# Mutations in a minibinder against a 2Fe-2S domain protein

The target is a 2Fe-2S iron-sulfur cluster binding domain-containing protein from Nitrospirota.

Target sequence: MEQIPSPQSGPSTLQITLQGKLCHVQEDNLIWIFQEMGLIRFSNKFCWNGECKNCTVTFKMGPEGKEITERACRTPAQEGMIITDMPGQFYKEL

Starting binder: SNRVLVMNVGDLKVMINRYEDGLVAVLVRDKDGNNELYPITEKQFERILTEEVVTVTAESEKGRTITLRIPRAEVEEREYHRYLQ

Backbone model:
């Protein structure tokens, strides 16, 4: 079983929740993760570098955690992260 | 599911995505961690998929120009499955 070619021992994947939906993502900042997931539209006016607040998300660490608001481009994904708000265009893709 | 092309070009990390509205763009992260998005044409995208090496010149909305020499052998196609339960 341990010799099965599986990414279980490779680069970490994390479980996060987006609007109540469980997602498996790579370890990276949230803006690159959202790009890979296909949530970002070309018409989104992001700065990509933390200079604006257009990529802002609200999240908590676990169901009982305090809500935190921060720019996705400055926020690393973390195991168990629950994202409860995100740019409005993203909801259309979910 | 979403399909993207991922590659390293020198010190740059590069992701190419086709957006829902039919546009194609290249997201570039430099060695310092700075990101910039560069729209490209569908013809440039097709050449990246088919030619053994392609040189792509593109301009961002901020007016920056980038030139990328992309060997097809460096291109990894990834597919993300949005298994949202």
């Amino acid at each position: 079983m341990e010799q099965i070619p599986s990414p279980q021992s490779g680069p970490s994947t994390l479980q996060i929740t987006l609007q109540g939906k469980l997602c498996h993502v790579q370890e990276d900042n949230l803006i690159w993760i959202f790009q890979e997931m296909g949530l970002i539209r070309f018409s989104n006016k992001f700065c990509w570098n933390g200079e604006c607040k257009n990529c802002t998300v609200t999240f908590k660490m676990g169901p009982e955690g305090k809500e935190i608001t921060e720019r996705a481009c400055r926020t690393p994904a973390q195991e168990g992260m629950i994202i409860t708000d995100m740019p409005g265009q993203f909801y259309k893709e979910l | 599911s979403n399909r993207v092309l991922v590659m390293n070009v020198g010190d740059l990390k590069v992701m190419i995505n086709r957006y829902e509205d039919g546009l194609v763009a290249v997201l570039v992260r430099d060695k310092d961690g700075n990101n910039e998005l560069y729209p490209i044409t569908e013809k440039q995208f097709e050449r990246i998929l088919t030619e053994e090496v392609v040189t792509v010149t593109a301009e961002s909305e901020k007016g920056r120009t980038i030139t990328l020499r992309i060997p097809r052998a460096e291109v990894e196609e990834r597919e993300y499955h949005r298994y949202l339960q």

All structures and binding effects described here are predicted by computation, and none has been measured.

## N to H at position 2, R to M at 29, P to A at 39, E to R at 61

In the starting binder, loop residue N2 rests against target G38, while R29 on strand 3 pairs with target D28 and lies against W32. Binder P39 and E61 make no steady contact. The mutant scores below the starting design, which remains the incumbent. No reliable complex emerges. Losing the R29 salt bridge is a plausible cause, although the four mutations cannot be separated.

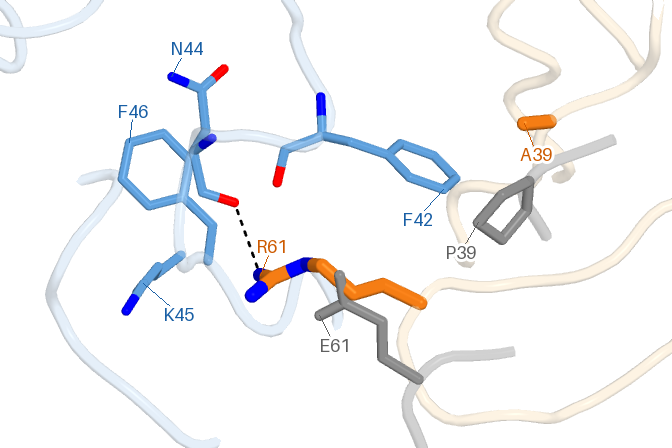
E to R at position 61 and P to A at 39, with old side chains gray, new ones orange, and target F42, N44, K45 and F46 blue. Dashes in these pictures mark polar contacts in a single prediction; only those that persist from model to model count as bonds in the text.

## Y to Q at position 19, K to T at 43

Binder Y19, on strand 2, hydrogen-bonds to target Q35 and touches I40, R41 and F42; the binder's helical K43 has no steady partner. The pair is predicted to be tolerated, without displacing the incumbent. Q19 bonds to the backbone of target I40 and F42, which may offset the lost ring.

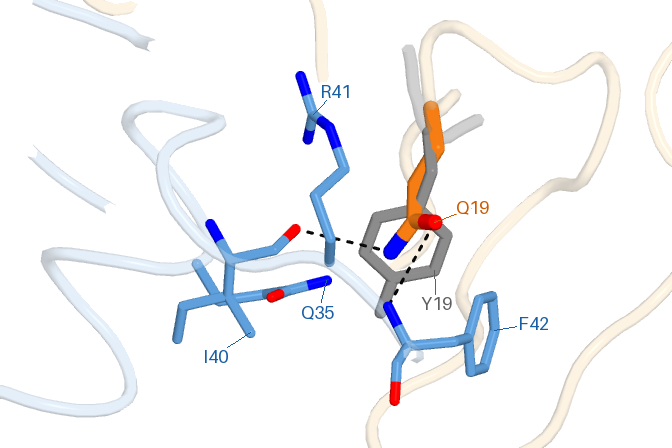
Y to Q at position 19, with target Q35, I40, R41 and F42.

## N to Q at position 17, L to I at 23 and 27, P to F at 39

Of these binder strand residues, L27 contacts target W32, Q35 and W48, N17 grazes target Q35 and G38, and the others lack steady partners. The combination is predicted to be damaging and is dropped. I27 keeps the same neighbors and Q17 gains a hydrogen bond to target Q35, so the contacts do not explain the decline.

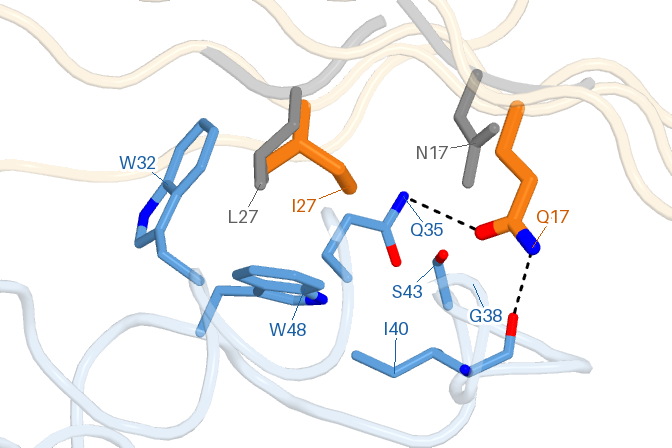
L to I at position 27 and N to Q at 17, with target W32, Q35, G38 and W48.

## L to E at position 23, A to S at 25

Neither L23 nor A25, on binder strand 3, steadily touches the target. This mutant scores above the incumbent and replaces it. In a shifted pose, E23 forms a salt bridge with target R41 and bonds to the F42 backbone, while S25 hydrogen-bonds to target Q35 and touches F42. Binder D21 also takes over from E20 in pairing with target R41. The gain probably comes from giving unused positions polar groups that complement the target.

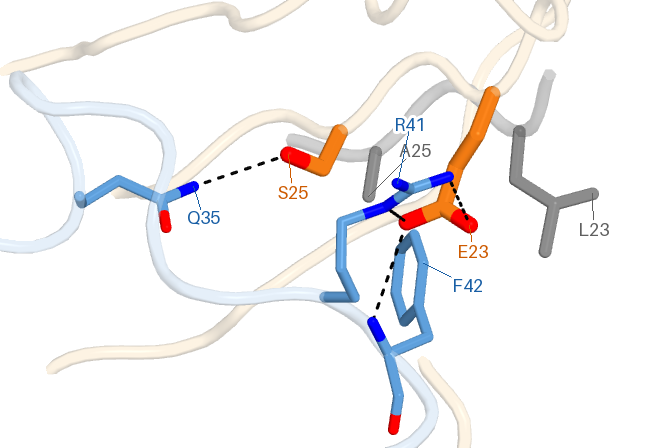
L to E at position 23 and A to S at 25, with target Q35, R41 and F42.

## E to T at position 23, S to A at 25, P to F at 39, Y to F at 83

Binder E23 and S25 hold target R41, F42 and Q35, P39 now meets target F42, and loop residue Y83 touches target K21 and L94. The mutant falls far below the incumbent. The pose moves, and T23 and A25 only brush the target. Removing both newly acquired polar side chains is the likeliest cause.

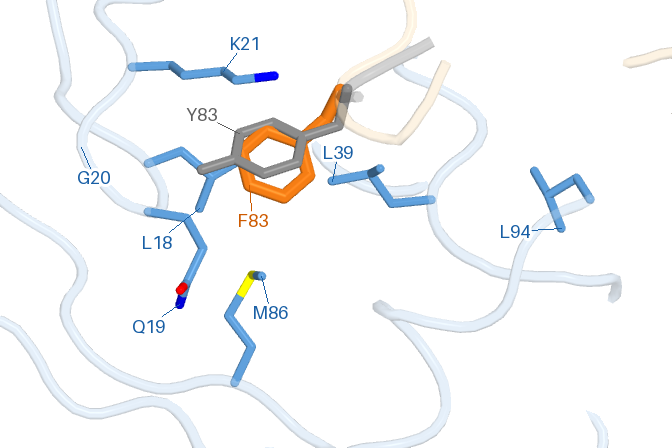
Y to F at position 83, with target residues including K21 and L94.

## D to Y at position 21, V to I at 24, K to Q at 62, Y to D at 80

In the binder's loops, D21 pairs with target R41, K62 bonds to the target C47 backbone, and Y80 covers target M37 and G38. Strand residue V24 grazes target F42. These mutations are predicted to be damaging. Y21 still engages target R41, but Q62 and D80 have no steady contacts, which suggests that the cost lies in releasing those loops.

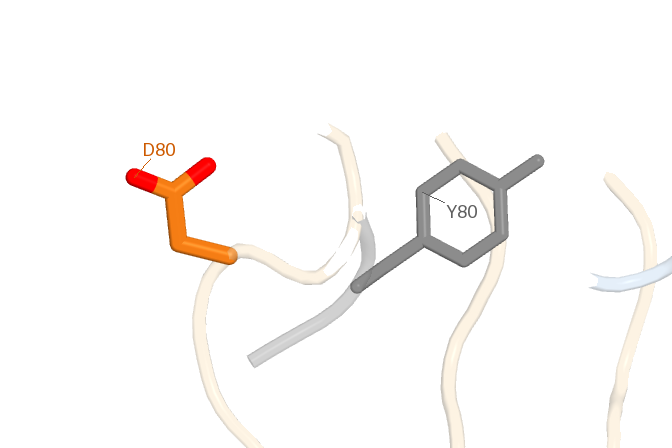
Y to D at position 80, with the old binder laid onto the new pose and no target residue near enough to draw.

## N to L at position 17, E to S at 23

Binder N17, on strand 2, lies against target Q35, and E23 engages target R41 and F42. The mutant scores below the incumbent. The binder shifts, placing L17 on target F42 and bonding S23 to target K45. Short, neutral serine cannot reproduce the salt bridge, which may help explain the movement.

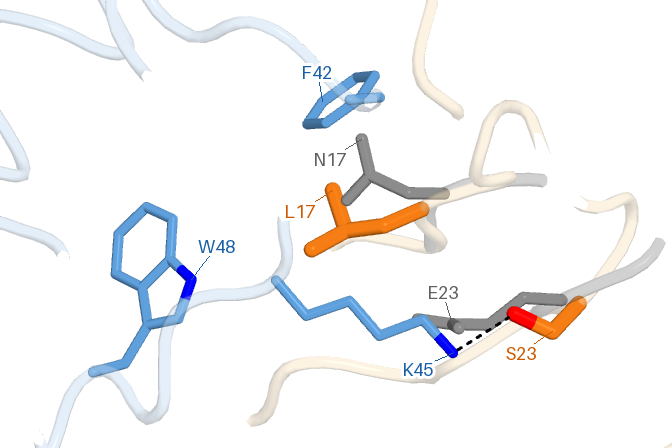
N to L at position 17 and E to S at 23, with the old binder laid onto the new pose beside target F42, K45 and W48.

## Y to F at position 19, R to H at 78, R to Y at 82, Y to I at 83

Binder Y19 bonds to the target I40 backbone and touches G38 and R41. In the binder's tail, R78 pairs with target E36, R82 grazes target E93, and Y83 meets target K21 and L94. The mutant scores level with the incumbent and is not kept. F19 retains packing without the hydrogen bond, and H78 bonds to target E36. Y82 settles on target M37 and L94, perhaps compensating for the scant contact of I83.

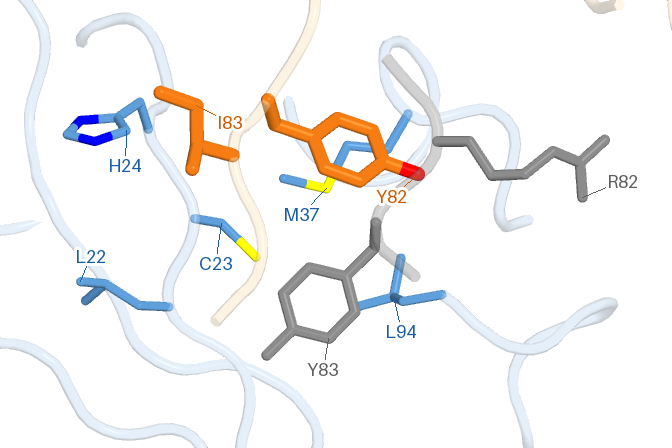
Y to I at position 83 and R to Y at 82, with the old binder laid onto the new pose beside target L22, C23, M37 and L94.

## D to Y at position 21, Q to D at 85

Binder D21 forms a salt bridge with target R41, while the terminal Q85 has no steady partner. The change is predicted to be tolerated, and the incumbent stays. Binder Y21 and Y19 both hydrogen-bond to target R41, while E23 loses its salt bridge and backbone bond. Other polar contacts can apparently stand in for charge pairing here.

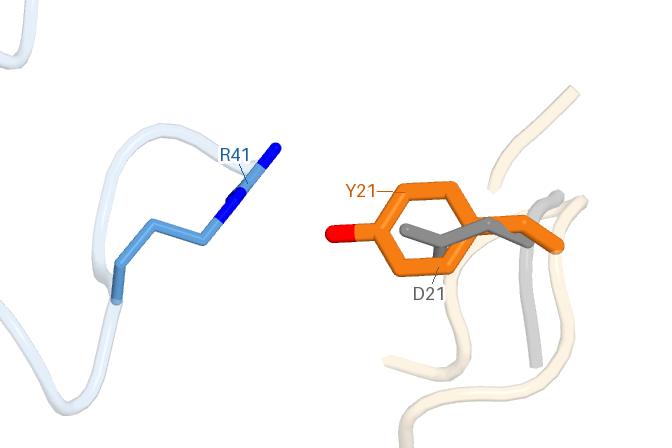
D to Y at position 21, with the old binder laid onto the new pose beside target R41.

## K to M at position 13, L to H at 37

On binder strand 2, K13 pairs with target D28 and lies along W32; on strand 4, L37 contacts target F42 and W48. The result scores below the incumbent. M13 keeps the packing but loses the salt bridge, H37 adds a hydrogen bond to target W48, and S25 loses its bond to target Q35. Either the missing charge or a polar ring in a hydrophobic patch could be responsible.

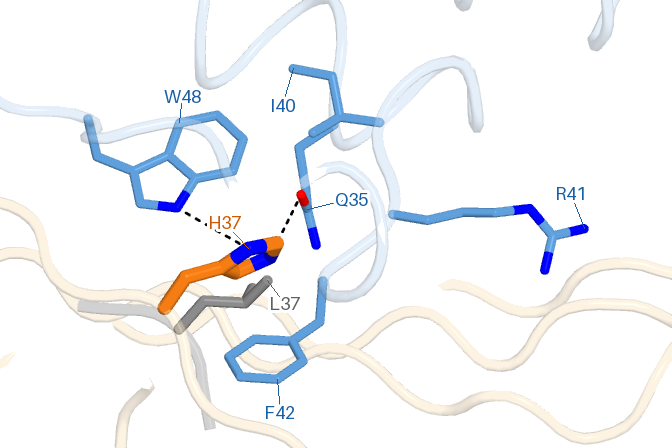
L to H at position 37, with target Q35, I40, F42 and W48.

## N to Q at position 17, S to D at 25

Binder N17 and S25 both meet target Q35, the serine through a hydrogen bond. The pair is predicted to be severely damaging. The complex cannot be modelled reliably. A carboxylate beside target F42 may be costly to bury, and the longer glutamine may crowd the site.

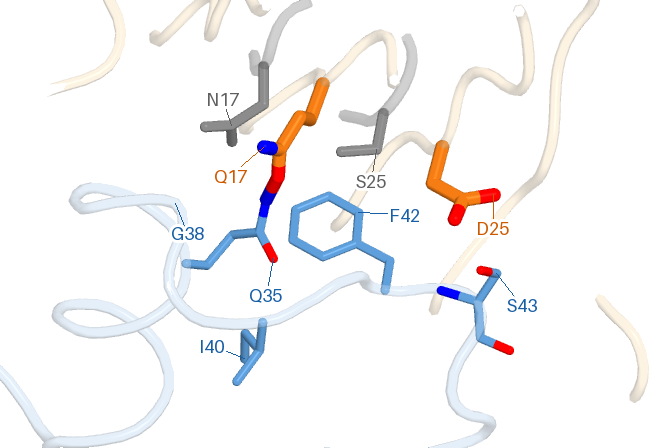
N to Q at position 17 and S to D at 25, with target Q35, I40 and F42.

## Y to Q at position 19, P to L at 39

Binder Y19 touches target G38 and R41 and bonds to the I40 backbone; P39, on binder strand 4, rests on target F42. The mutant is predicted to be advantageous and becomes the incumbent. Q19 bonds to the backbone of both target G38 and I40, and L39 maintains the contact with target F42. Since glutamine brought no evident gain earlier, the benefit may reflect leucine's larger hydrophobic surface, or a better amide fit in the shifted pose.

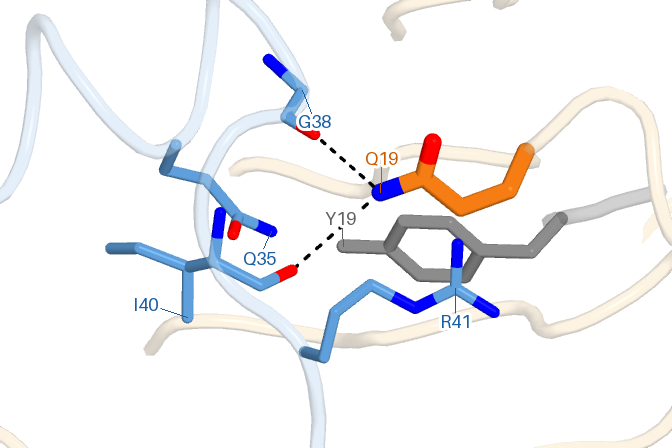
Y to Q at position 19, with target Q35, G38, I40 and R41.

## D to N at position 11, N to Q at 17, S to D at 60, Y to F at 83

Binder N17 now bonds to the target Q35 backbone, Y83 touches target K21, S60 grazes target F42, and loop residue D11 has no steady partner. This mutant scores far below the incumbent and yields no dependable pose. Every mutant carrying Q17 has lost ground, suggesting that the extra methylene fits poorly, although none tests it alone.

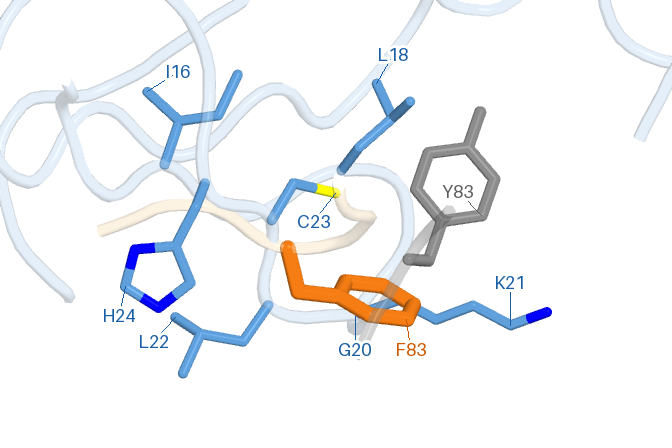
Y to F at position 83, with the mutant laid onto the earlier pose beside target K21, L22 and H24.

## V to A at position 4, E to D at 23

V4, on binder strand 1, contacts target E36, and E23 links to target R41 and F42. Shortening both is predicted to be damaging. A4 still reaches its partner, but D23 makes no steady contact and binder D21 also loses its salt bridge. Position 23 seems to need reach as well as charge.

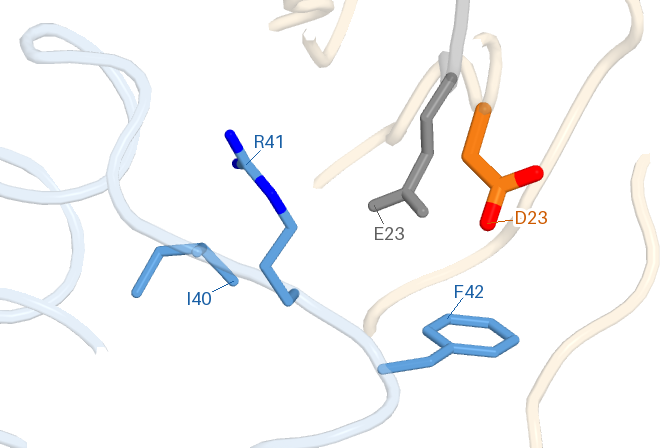
E to D at position 23, with target I40, R41 and F42.

## V to I at position 4, K to L at 13, L to K at 39, L to F at 84

Binder V4 meets target E36, K13 engages target D28 and W32, and L39 covers target F42. In the tail, L84 lies against target L22 and H24, sharing a backbone hydrogen bond with the former. The set scores far below the incumbent, with no trustworthy pose. Removing a salt bridge and placing a charge against phenylalanine are both plausible causes.

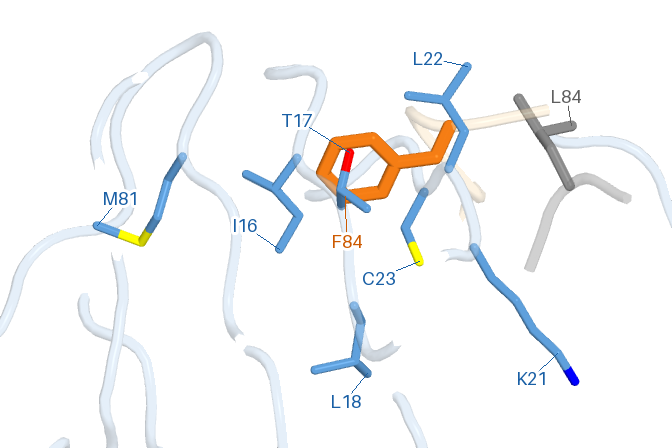
L to F at position 84, with the mutant laid onto the earlier pose beside target K21, L22 and C23.

## E to A at position 36, E to V at 59, S to D at 60, E to I at 61

Binder E36 grazes target W48. On strand 5, E59 and S60 brush target F42, which loop residue E61 contacts more fully. The combination is predicted to be advantageous and is carried forward. I61 lies against target F42 and K45, while the other three make little or no contact. Isoleucine probably suits this aromatic surface better than glutamate, though reduced negative charge may also contribute.

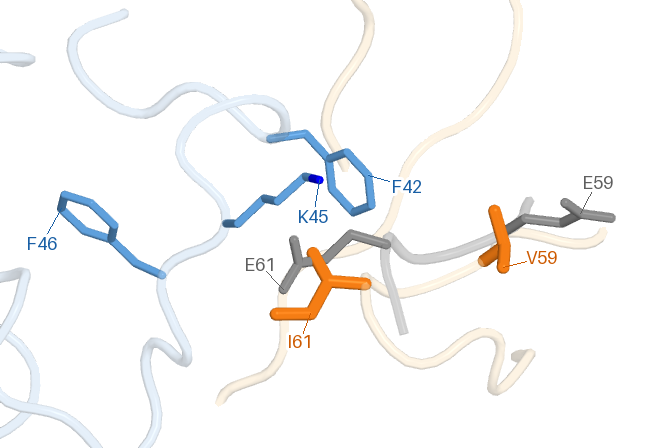
E to I at position 61 and E to V at 59, with target F42, K45 and F46.

## V to A at position 4, K to A at 13, I to L at 16, I to V at 61

Binder V4 touches target E36, K13 holds target D28 and W32, I16 grazes target Q35, and I61 meets target F42 and K45. The mutant scores below the incumbent. A4 and V61 retain packing, but A13 forms no salt bridge and scarcely reaches target W32. That loss is the likeliest cause, consistent with the other replacements of K13.

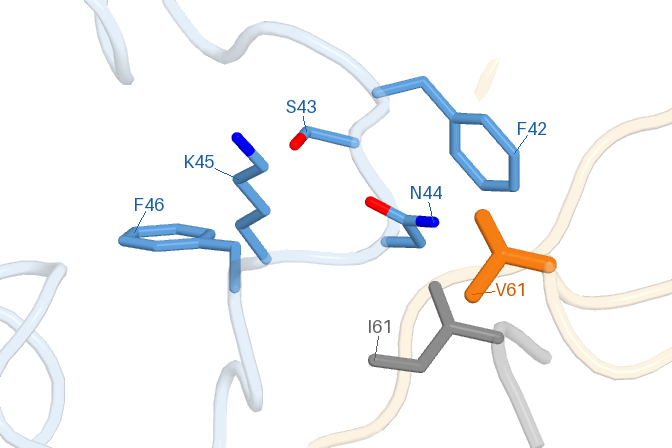
I to V at position 61, with target F42, N44 and K45.

## The final design and what the predictions favor

The best design scores far above the start and has a confidently predicted interface. It carries Y to Q at position 19, L to E at 23, A to S at 25, E to A at 36, P to L at 39, E to V at 59, S to D at 60 and E to I at 61.

Final binder: SNRVLVMNVGDLKVMINRQEDGEVSVLVRDKDGNNALYLITEKQFERILTEEVVTVTAVDIKGRTITLRIPRAEVEEREYHRYLQ

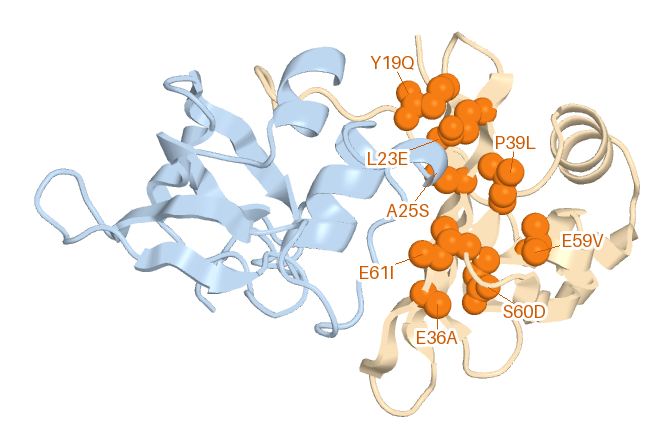
The final complex, with the target pale blue, the binder pale orange, and side chains that differ from the start as orange spheres.

The predictions favor a binder sheet that covers the target's helical W32, Q35 and F42. Long, basic side chains at binder positions 13 and 29 pair with target D28 while lying against W32, which binder L27 and N35 also contact. Compact polar residues, N17 and S25, hydrogen-bond to target Q35, with binder M15 packed alongside. Glutamine at the fairly permissive position 19 bonds to the target backbone, and acidic D21 and E23 meet target R41. Aliphatic L37, L39 and I61 surround target F42, while the tail's R78 and Y80 engage target E36 and M37.

The predictions disfavor removing the positive charge at binder position 13 or 29, shortening E23, replacing N17 with glutamine or leucine, and introducing charge at 25, 39 or 80. Because every mutant combines mutations, these single-position preferences remain inferences.